# Side-chain swaps in a minibinder against a Flavobacteriaceae cupin

The target was a cupin from Flavobacteriaceae.

Target sequence: MSQNSSNQLFFLADEMQWEIASTGVLRQLTGFDDRVMMVNVRFKEGAIGPMHKHTHTQLTYVAEGKFEVTIESDTCVLKKGDSFQVPSNSLHGVLCIEEGILIDVFSPMRADFIK

Starting binder sequence: NPMTKEELAVFENLKRFMAFAVKKGASEKEYAELLAEIKKIGRKFLTKEHYEKLIKEINEILAMA

This is the structural model for those sequences.
Amino acid sequence: MSQNSSNQLFFLADEMQWEIASTGVLRQLTGFDDRVMMVNVRFKEGAIGPMHKHTHTQLTYVAEGKFEVTIESDTCVLKKGDSFQVPSNSLHGVLCIEEGILIDVFSPMRADFIK
Amino acid sequence: NPMTKEELAVFENLKRFMAFAVKKGASEKEYAELLAEIKKIGRKFLTKEHYEKLIKEINEILAMA
Repeated sequence: MSQNSSNQLFFLADEMQWEIASTGVLRQLTGFDDRVMMVNVRFKEGAIGPMHKHTHTQLTYVAEGKFEVTIESDTCVLKKGDSFQVPSNSLHGVLCIEEGILIDVFSPMRADFIK
Repeated sequence: NPMTKEELAVFENLKRFMAFAVKKGASEKEYAELLAEIKKIGRKFLTKEHYEKLIKEINEILAMA
């Protein structure tokens, strides 16, 4: 049975901790249940989100910075306020051009992100 | 042999990663870490022939650093 934070309704930035996801990339889970998960991801300039795919559908909002996003054969440079969608099992990756934060939303949740 | 659409996307994406690192003037440690990641991804998605081509081109880009 997946574990969620159903008892917690508010996620305050000053109270949550960042964990290392990869070189120059930090991850911070916020709210989730079996159906959906929101994750804040902070990137240093030049850091990458490697090309990969997963069954989860993903929506991502650029909260800060500038990113080159590749989804399958399409590449676009996105900045604060822009967003993208990753359909299930679509190959995607990102390059952080200017240090920033992506807000990733997955459906269903990324159970692999939970201890 | 021509690359599939998926292989081409990965191939070009990985070259852009290294090109950006060169442009910003990454440290030797950062280049080594990026190269290791590029090899991991390349091995996962590319045929042996296309992987070897990628590594040759990546080294050419890195040589400009």

All structures and binding outcomes described here were predicted by computer, and none was measured.

## R to N at position 16

The first candidate replaced R16, in the binder's first helix, with asparagine. The arginine had formed a salt bridge with target E68 and hydrogen bonds to T70 and T75. The result was a poorer predicted binder, so the starting design remained the current lead. The variant could not be placed reliably on the target, but a short, neutral amide would probably lack the reach and charge for those interactions.

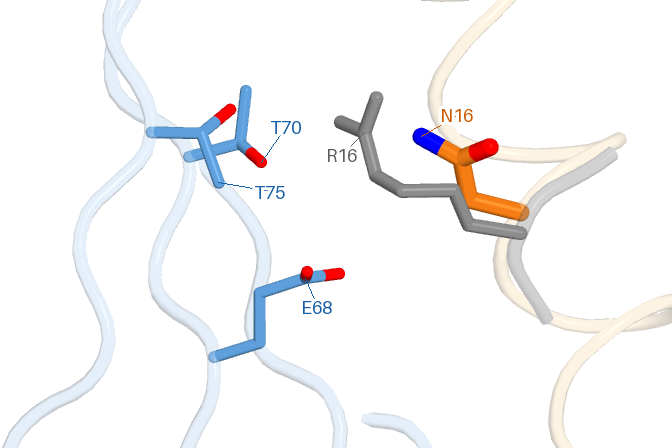
R to N at binder position 16, with the old side chain in gray, the new one in orange, and target E68, T70 and T75 in blue. In every panel, a dashed line is a polar contact in that particular model; the text counts only contacts that most of the models share.

## F to L at position 45

In the binder's second helix, F45 rested against target M51 and L91. Leucine here made a poorer predicted binder and was not kept. No dependable model of the complex emerged, so it can only be inferred that the smaller side chain covered this nonpolar patch less well.

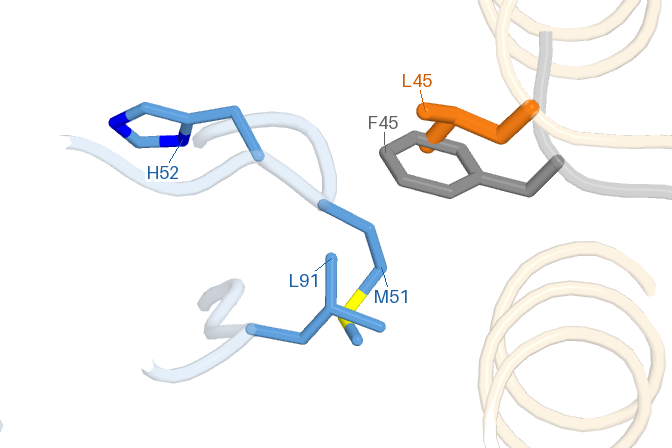
F to L at binder position 45, beside target M51, H52 and L91.

## K to R at position 24

K24, late in the binder's first helix, lay against target G46. With arginine in its place, the candidate was a better predicted binder and became the current lead. R24 only grazed target E45 and G46. Its broad, positively charged tip may have suited the acidic E45, although such light contact did not establish a cause.

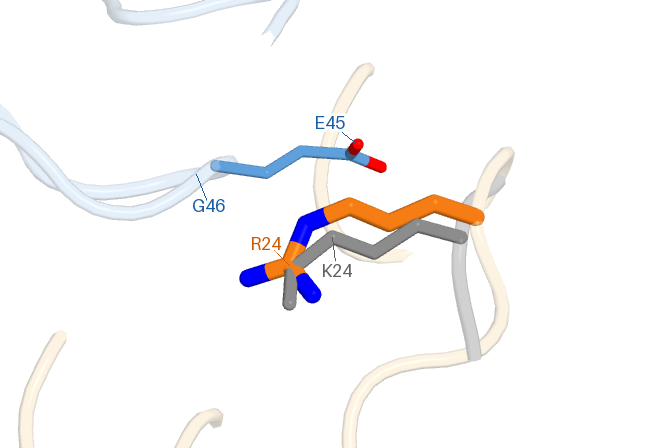
K to R at binder position 24, near target E45 and G46.

## F to A at position 17

The ring of F17, in the binder's first helix, met target I48, V94 and L95. Cutting it back to alanine gave a better predicted binder, and the swap was carried forward with R24. A17 merely brushed I48 and L95, while binder V10 gained packing against target M51, and binder R16 against E68. The ring may have crowded the target's strands, keeping the helix from settling.

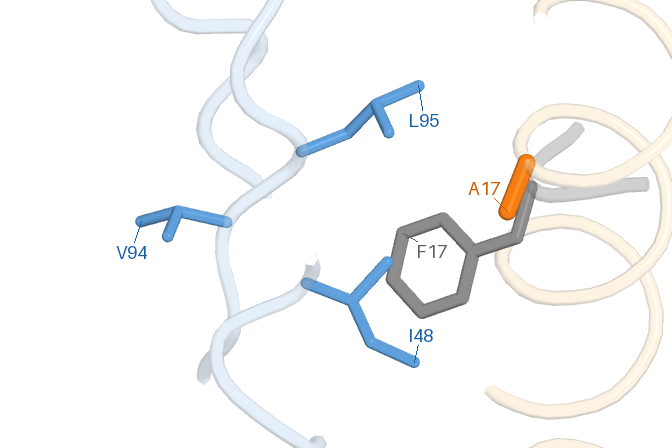
F to A at binder position 17, facing target I48, V94 and L95.

## V to I at position 10

V10, in the binder's first helix, now touched target M51. The candidate bearing isoleucine there was a poorer predicted binder than the current lead and was set aside. I10 still met M51, but binder F45 lost target M51 and L91, and binder R16 lost its hydrogen bond to T75. The extra carbon apparently disturbed the fit of other residues.

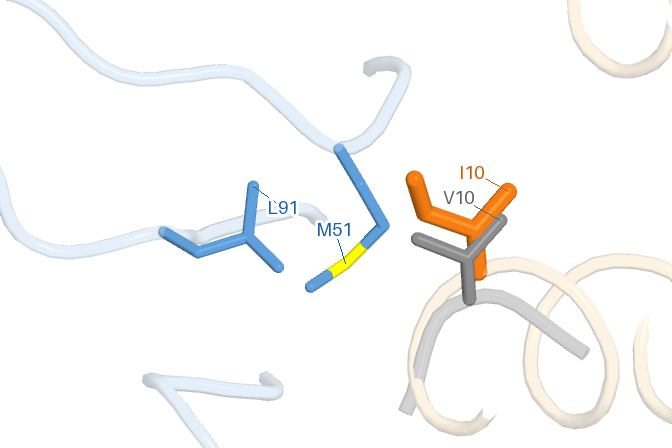
V to I at binder position 10, with target M51 and L91.

## N to F at position 13

Midway along the binder's first helix, N13 leaned on target M51. Exchanging it for phenylalanine produced a far better predicted binder, which took over as the current lead. F13 retained M51 and also reached the target's strand residues I48, G93 and V94. A broad, nonpolar ring probably suited this surface, where glycine's lack of a side chain would allow a close approach.

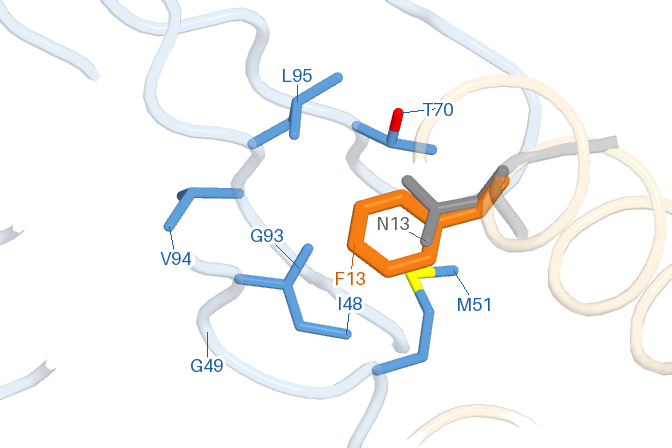
N to F at binder position 13, among target residues including I48, M51, G93 and V94.

## F to L at position 20

F20, in the binder's first helix, spanned target E45, G46, L95 and I97. The leucine version was a far poorer predicted binder, and F20 stayed. L20 held only L95, and although binder F13 and A17 also gained contact with that residue, this did not compensate. Leucine seemed too small to bridge the target's loop and strands.

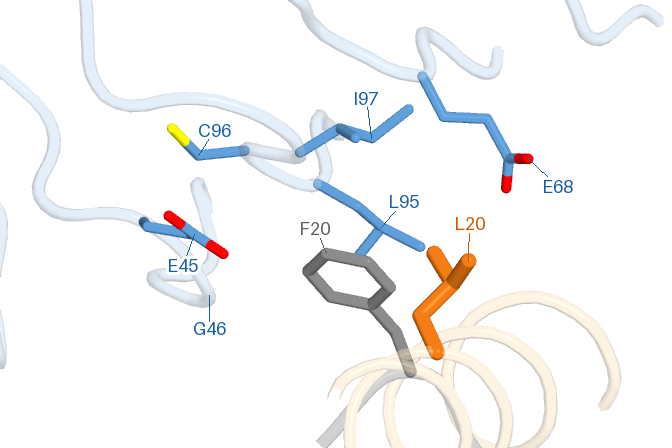
F to L at binder position 20, with target residues including E45, G46, L95 and I97.

## F to I at position 20

Isoleucine was next substituted for the same ring, which stretched from target E45 and G46 to L95 and I97. This candidate was also a much poorer predicted binder and was dropped. I20 scarcely reached L95. Binder F13 and A17 gained packing on L95, and binder R24 formed a salt bridge with E45, yet the ring's wide coverage appeared to matter more.

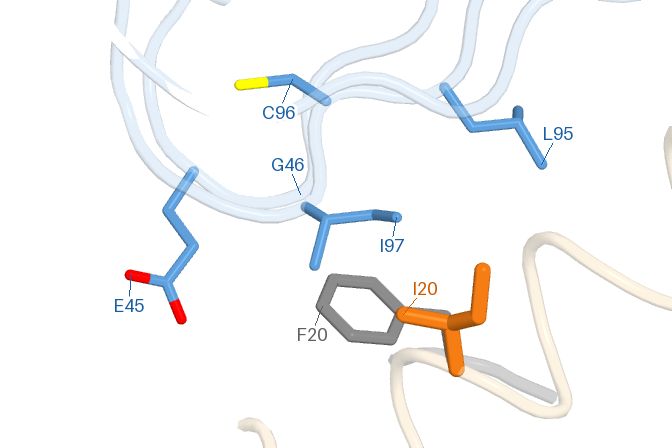
F to I at binder position 20, opposite target E45, G46, L95, C96 and I97.

## V to L at position 10

Leucine replaced binder V10, the neighbor of target M51. A far poorer predicted binder resulted, leaving the current lead unchanged. L10 kept M51 and binder F13 gained target P50, but binder F45 again lost M51 and L91, and binder R16 its bond to T75. These losses, shared with isoleucine, suggested little room for anything larger than valine.

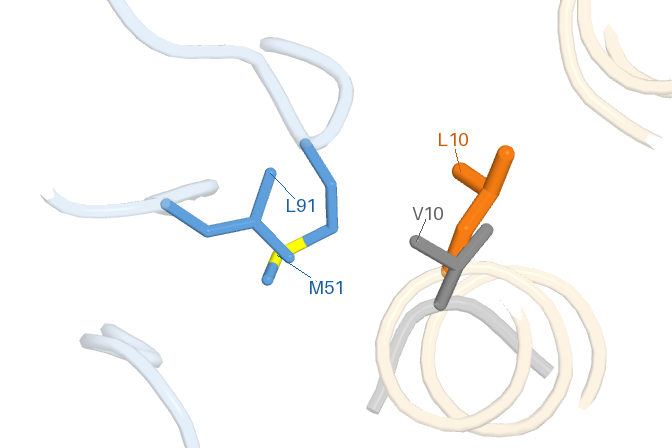
V to L at binder position 10, next to target M51 and L91.

## R to L at position 16

This swap put leucine in place of binder R16, the polar partner of target E68, T70 and T75. The candidate was a poorer predicted binder, so arginine was retained. L16 lay against target E68 and L95 but could offer neither a salt bridge nor side-chain hydrogen bonds. Together with the asparagine result, this pointed to a preference for a long, positively charged donor.

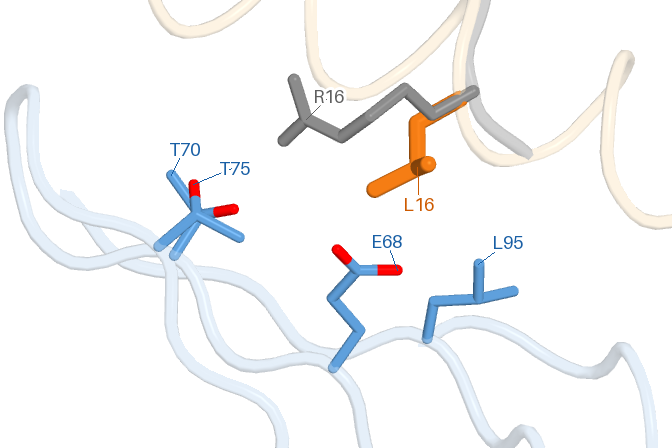
R to L at binder position 16, alongside target E68, T70, T75 and L95.

## F to Q at position 13

Binder F13 covered target I48, M51, G93 and V94. Changing it to glutamine yielded a poorer predicted binder that was not taken further. Q13 hydrogen-bonded to the backbone of target G49, M51 and V94 and rested on P50 and M51. Binder K5, A9 and A17 gained contacts, but binder R16, F20 and E33 lost target T75, L95 and T23, respectively. The new polar bonds apparently could not make up for the ring's packing and those losses.

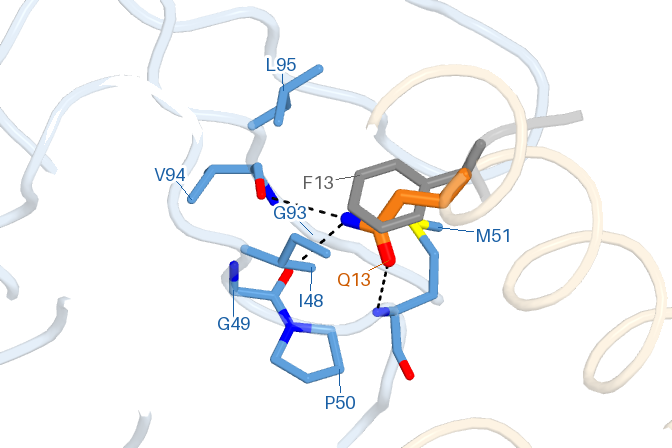
F to Q at binder position 13, with target residues including G49, P50, M51 and V94.

## A to K at position 9

A9, in the binder's first helix, made only glancing contact with target M51, E72 and L91. Lysine there made the design a poorer predicted binder, and alanine stayed. K9 formed a salt bridge with E72 and packed against E72 and L91. However, binder F45 lost M51 and L91, and binder R16 its bond to T75. As at position 10, added bulk seemed to come at the expense of existing contacts.

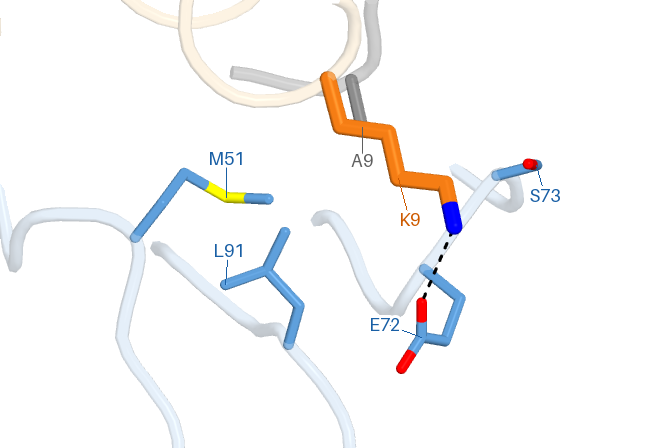
A to K at binder position 9, near target M51, E72, S73 and L91.

## E to D at position 6

Early in the binder's first helix, E6 formed a salt bridge with target K53 and touched L91. Shortened to aspartate, it gave a comparable predicted binder, and the current lead kept E6. D6 preserved both interactions, which probably explained the tolerance, although it also sat near the like charge of target E72.

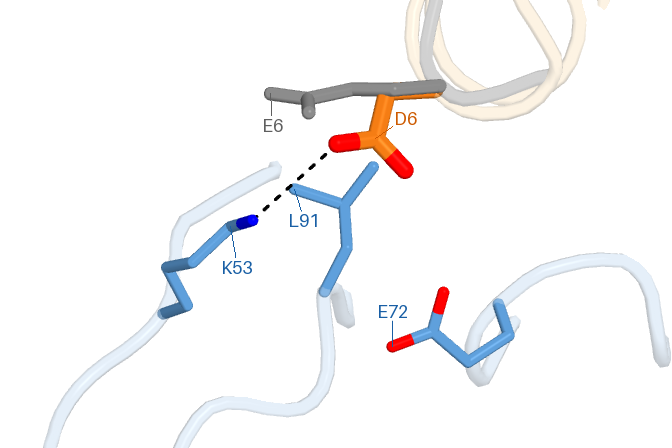
E to D at binder position 6, with target K53, E72 and L91.

## E to I at position 37

E37, in the binder's second helix, lay against target I48. The isoleucine candidate was about as good a predicted binder as the current lead and did not displace it. I37 met the same residue, suggesting that this contact depended on side-chain carbons more than on charge.

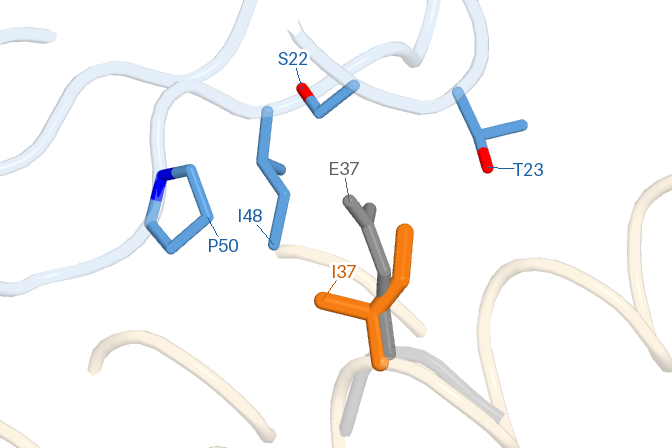
E to I at binder position 37, beside target S22, T23, I48 and P50.

## L to Y at position 34

A turn earlier in the second helix, binder L34 also contacted target I48. Swapping in tyrosine led to a far poorer predicted binder, so leucine remained. Y34 lay against target T23, G46 and A47 instead. Binder A17 and I38 picked up contact with I48, while binder E37 lost it. The larger side chain probably did not fit leucine's space and rearranged the packing around it.

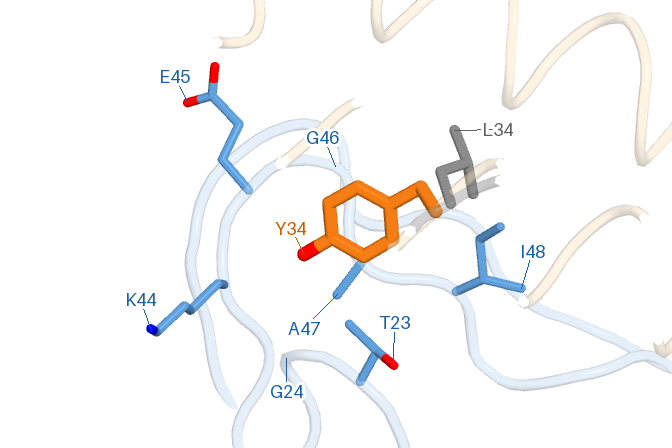
L to Y at binder position 34, with target residues including T23, G46, A47 and I48.

## L to F at position 34

Phenylalanine was then tried in place of binder L34, beside target I48. It too made a much poorer predicted binder and was discarded. F34 only skimmed target G46, and binder E33 lost contact with target T23. Since both aromatic residues gave up I48, the ring itself was a likelier problem than tyrosine's hydroxyl.

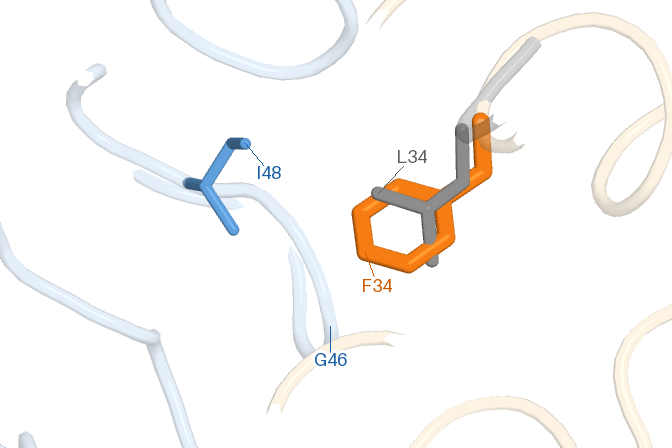
L to F at binder position 34, near target G46 and I48.

## F to L at position 13

Leucine took the place of binder F13 over target I48, M51, G93 and V94. Compared with the current lead, which stood, this was a far poorer predicted binder. L13 reached only M51 and G93. Binder A17 gained I48 and L95, but binder R16, F20 and E33 lost the same contacts as with glutamine. Nonpolar character alone seemed insufficient here.

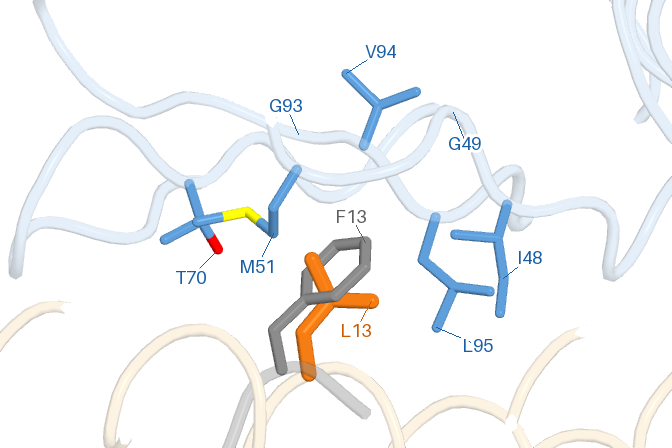
F to L at binder position 13, facing target residues including I48, M51, G93 and V94.

## F to I at position 13

Isoleucine, which branches nearer the backbone, replaced binder F13 on the same patch of target I48, M51, G93 and V94. The outcome was again a far poorer predicted binder, and F13 was kept. I13 met only M51 and V94, and the changes elsewhere matched those seen with leucine. Neither branched shape appeared able to stand in for a flat ring.

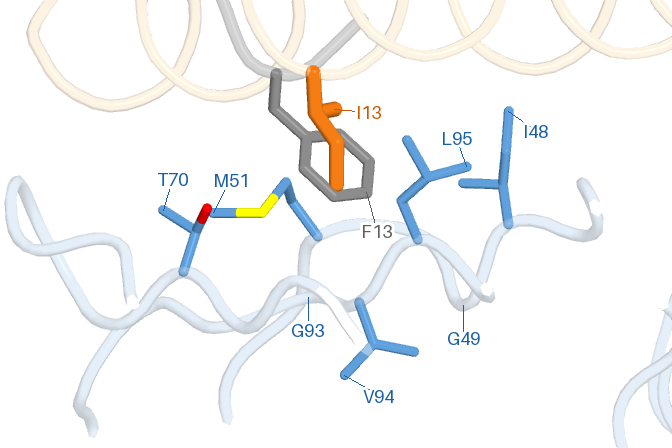
F to I at binder position 13, amid target residues including I48, M51, G93 and V94.

## The best design and what the target favored

The best design combined K to R at position 24, F to A at position 17 and N to F at position 13. It was a far better predicted binder than the starting design, and its interface was modelled with confidence.

Final binder sequence: NPMTKEELAVFEFLKRAMAFAVKRGASEKEYAELLAEIKKIGRKFLTKEHYEKLIKEINEILAMA

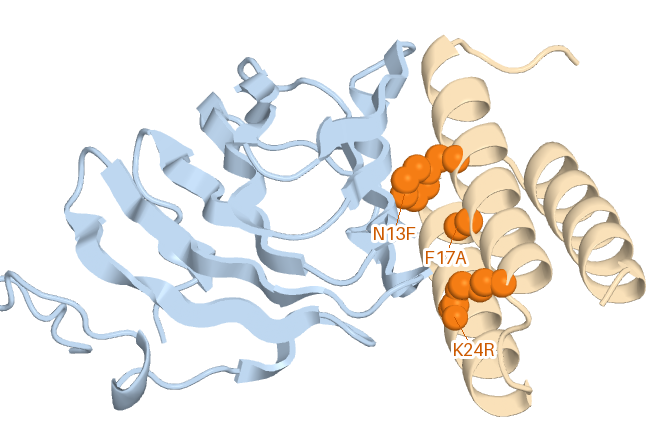
The whole final complex, with the target in pale blue, the binder in pale orange and the side chains that differ from the start as orange spheres.

The predictions favored aromatic rings at binder positions 13 and 20, the first over target I48, M51, G93 and V94, and the second across E45, G46, L95 and I97. Between them, alanine was preferred to phenylalanine at position 17. Arginine was favored at position 16, facing target E68, T70 and T75, and at position 24, beside E45. On the binder's second helix, L34 suited target I48, and F45 suited M51 and L91. Binder position 6 accepted either acidic residue opposite target K53, and position 37 accepted glutamate or isoleucine.

The predictions argued against replacing the binder's rings at positions 13, 20 and 45 with aliphatic side chains, putting a ring at position 34, removing the charge at position 16, or adding bulk at positions 9 and 10. New polar bonds, as made by binder K9 and Q13, brought no predicted advantage when established contacts were lost along with them.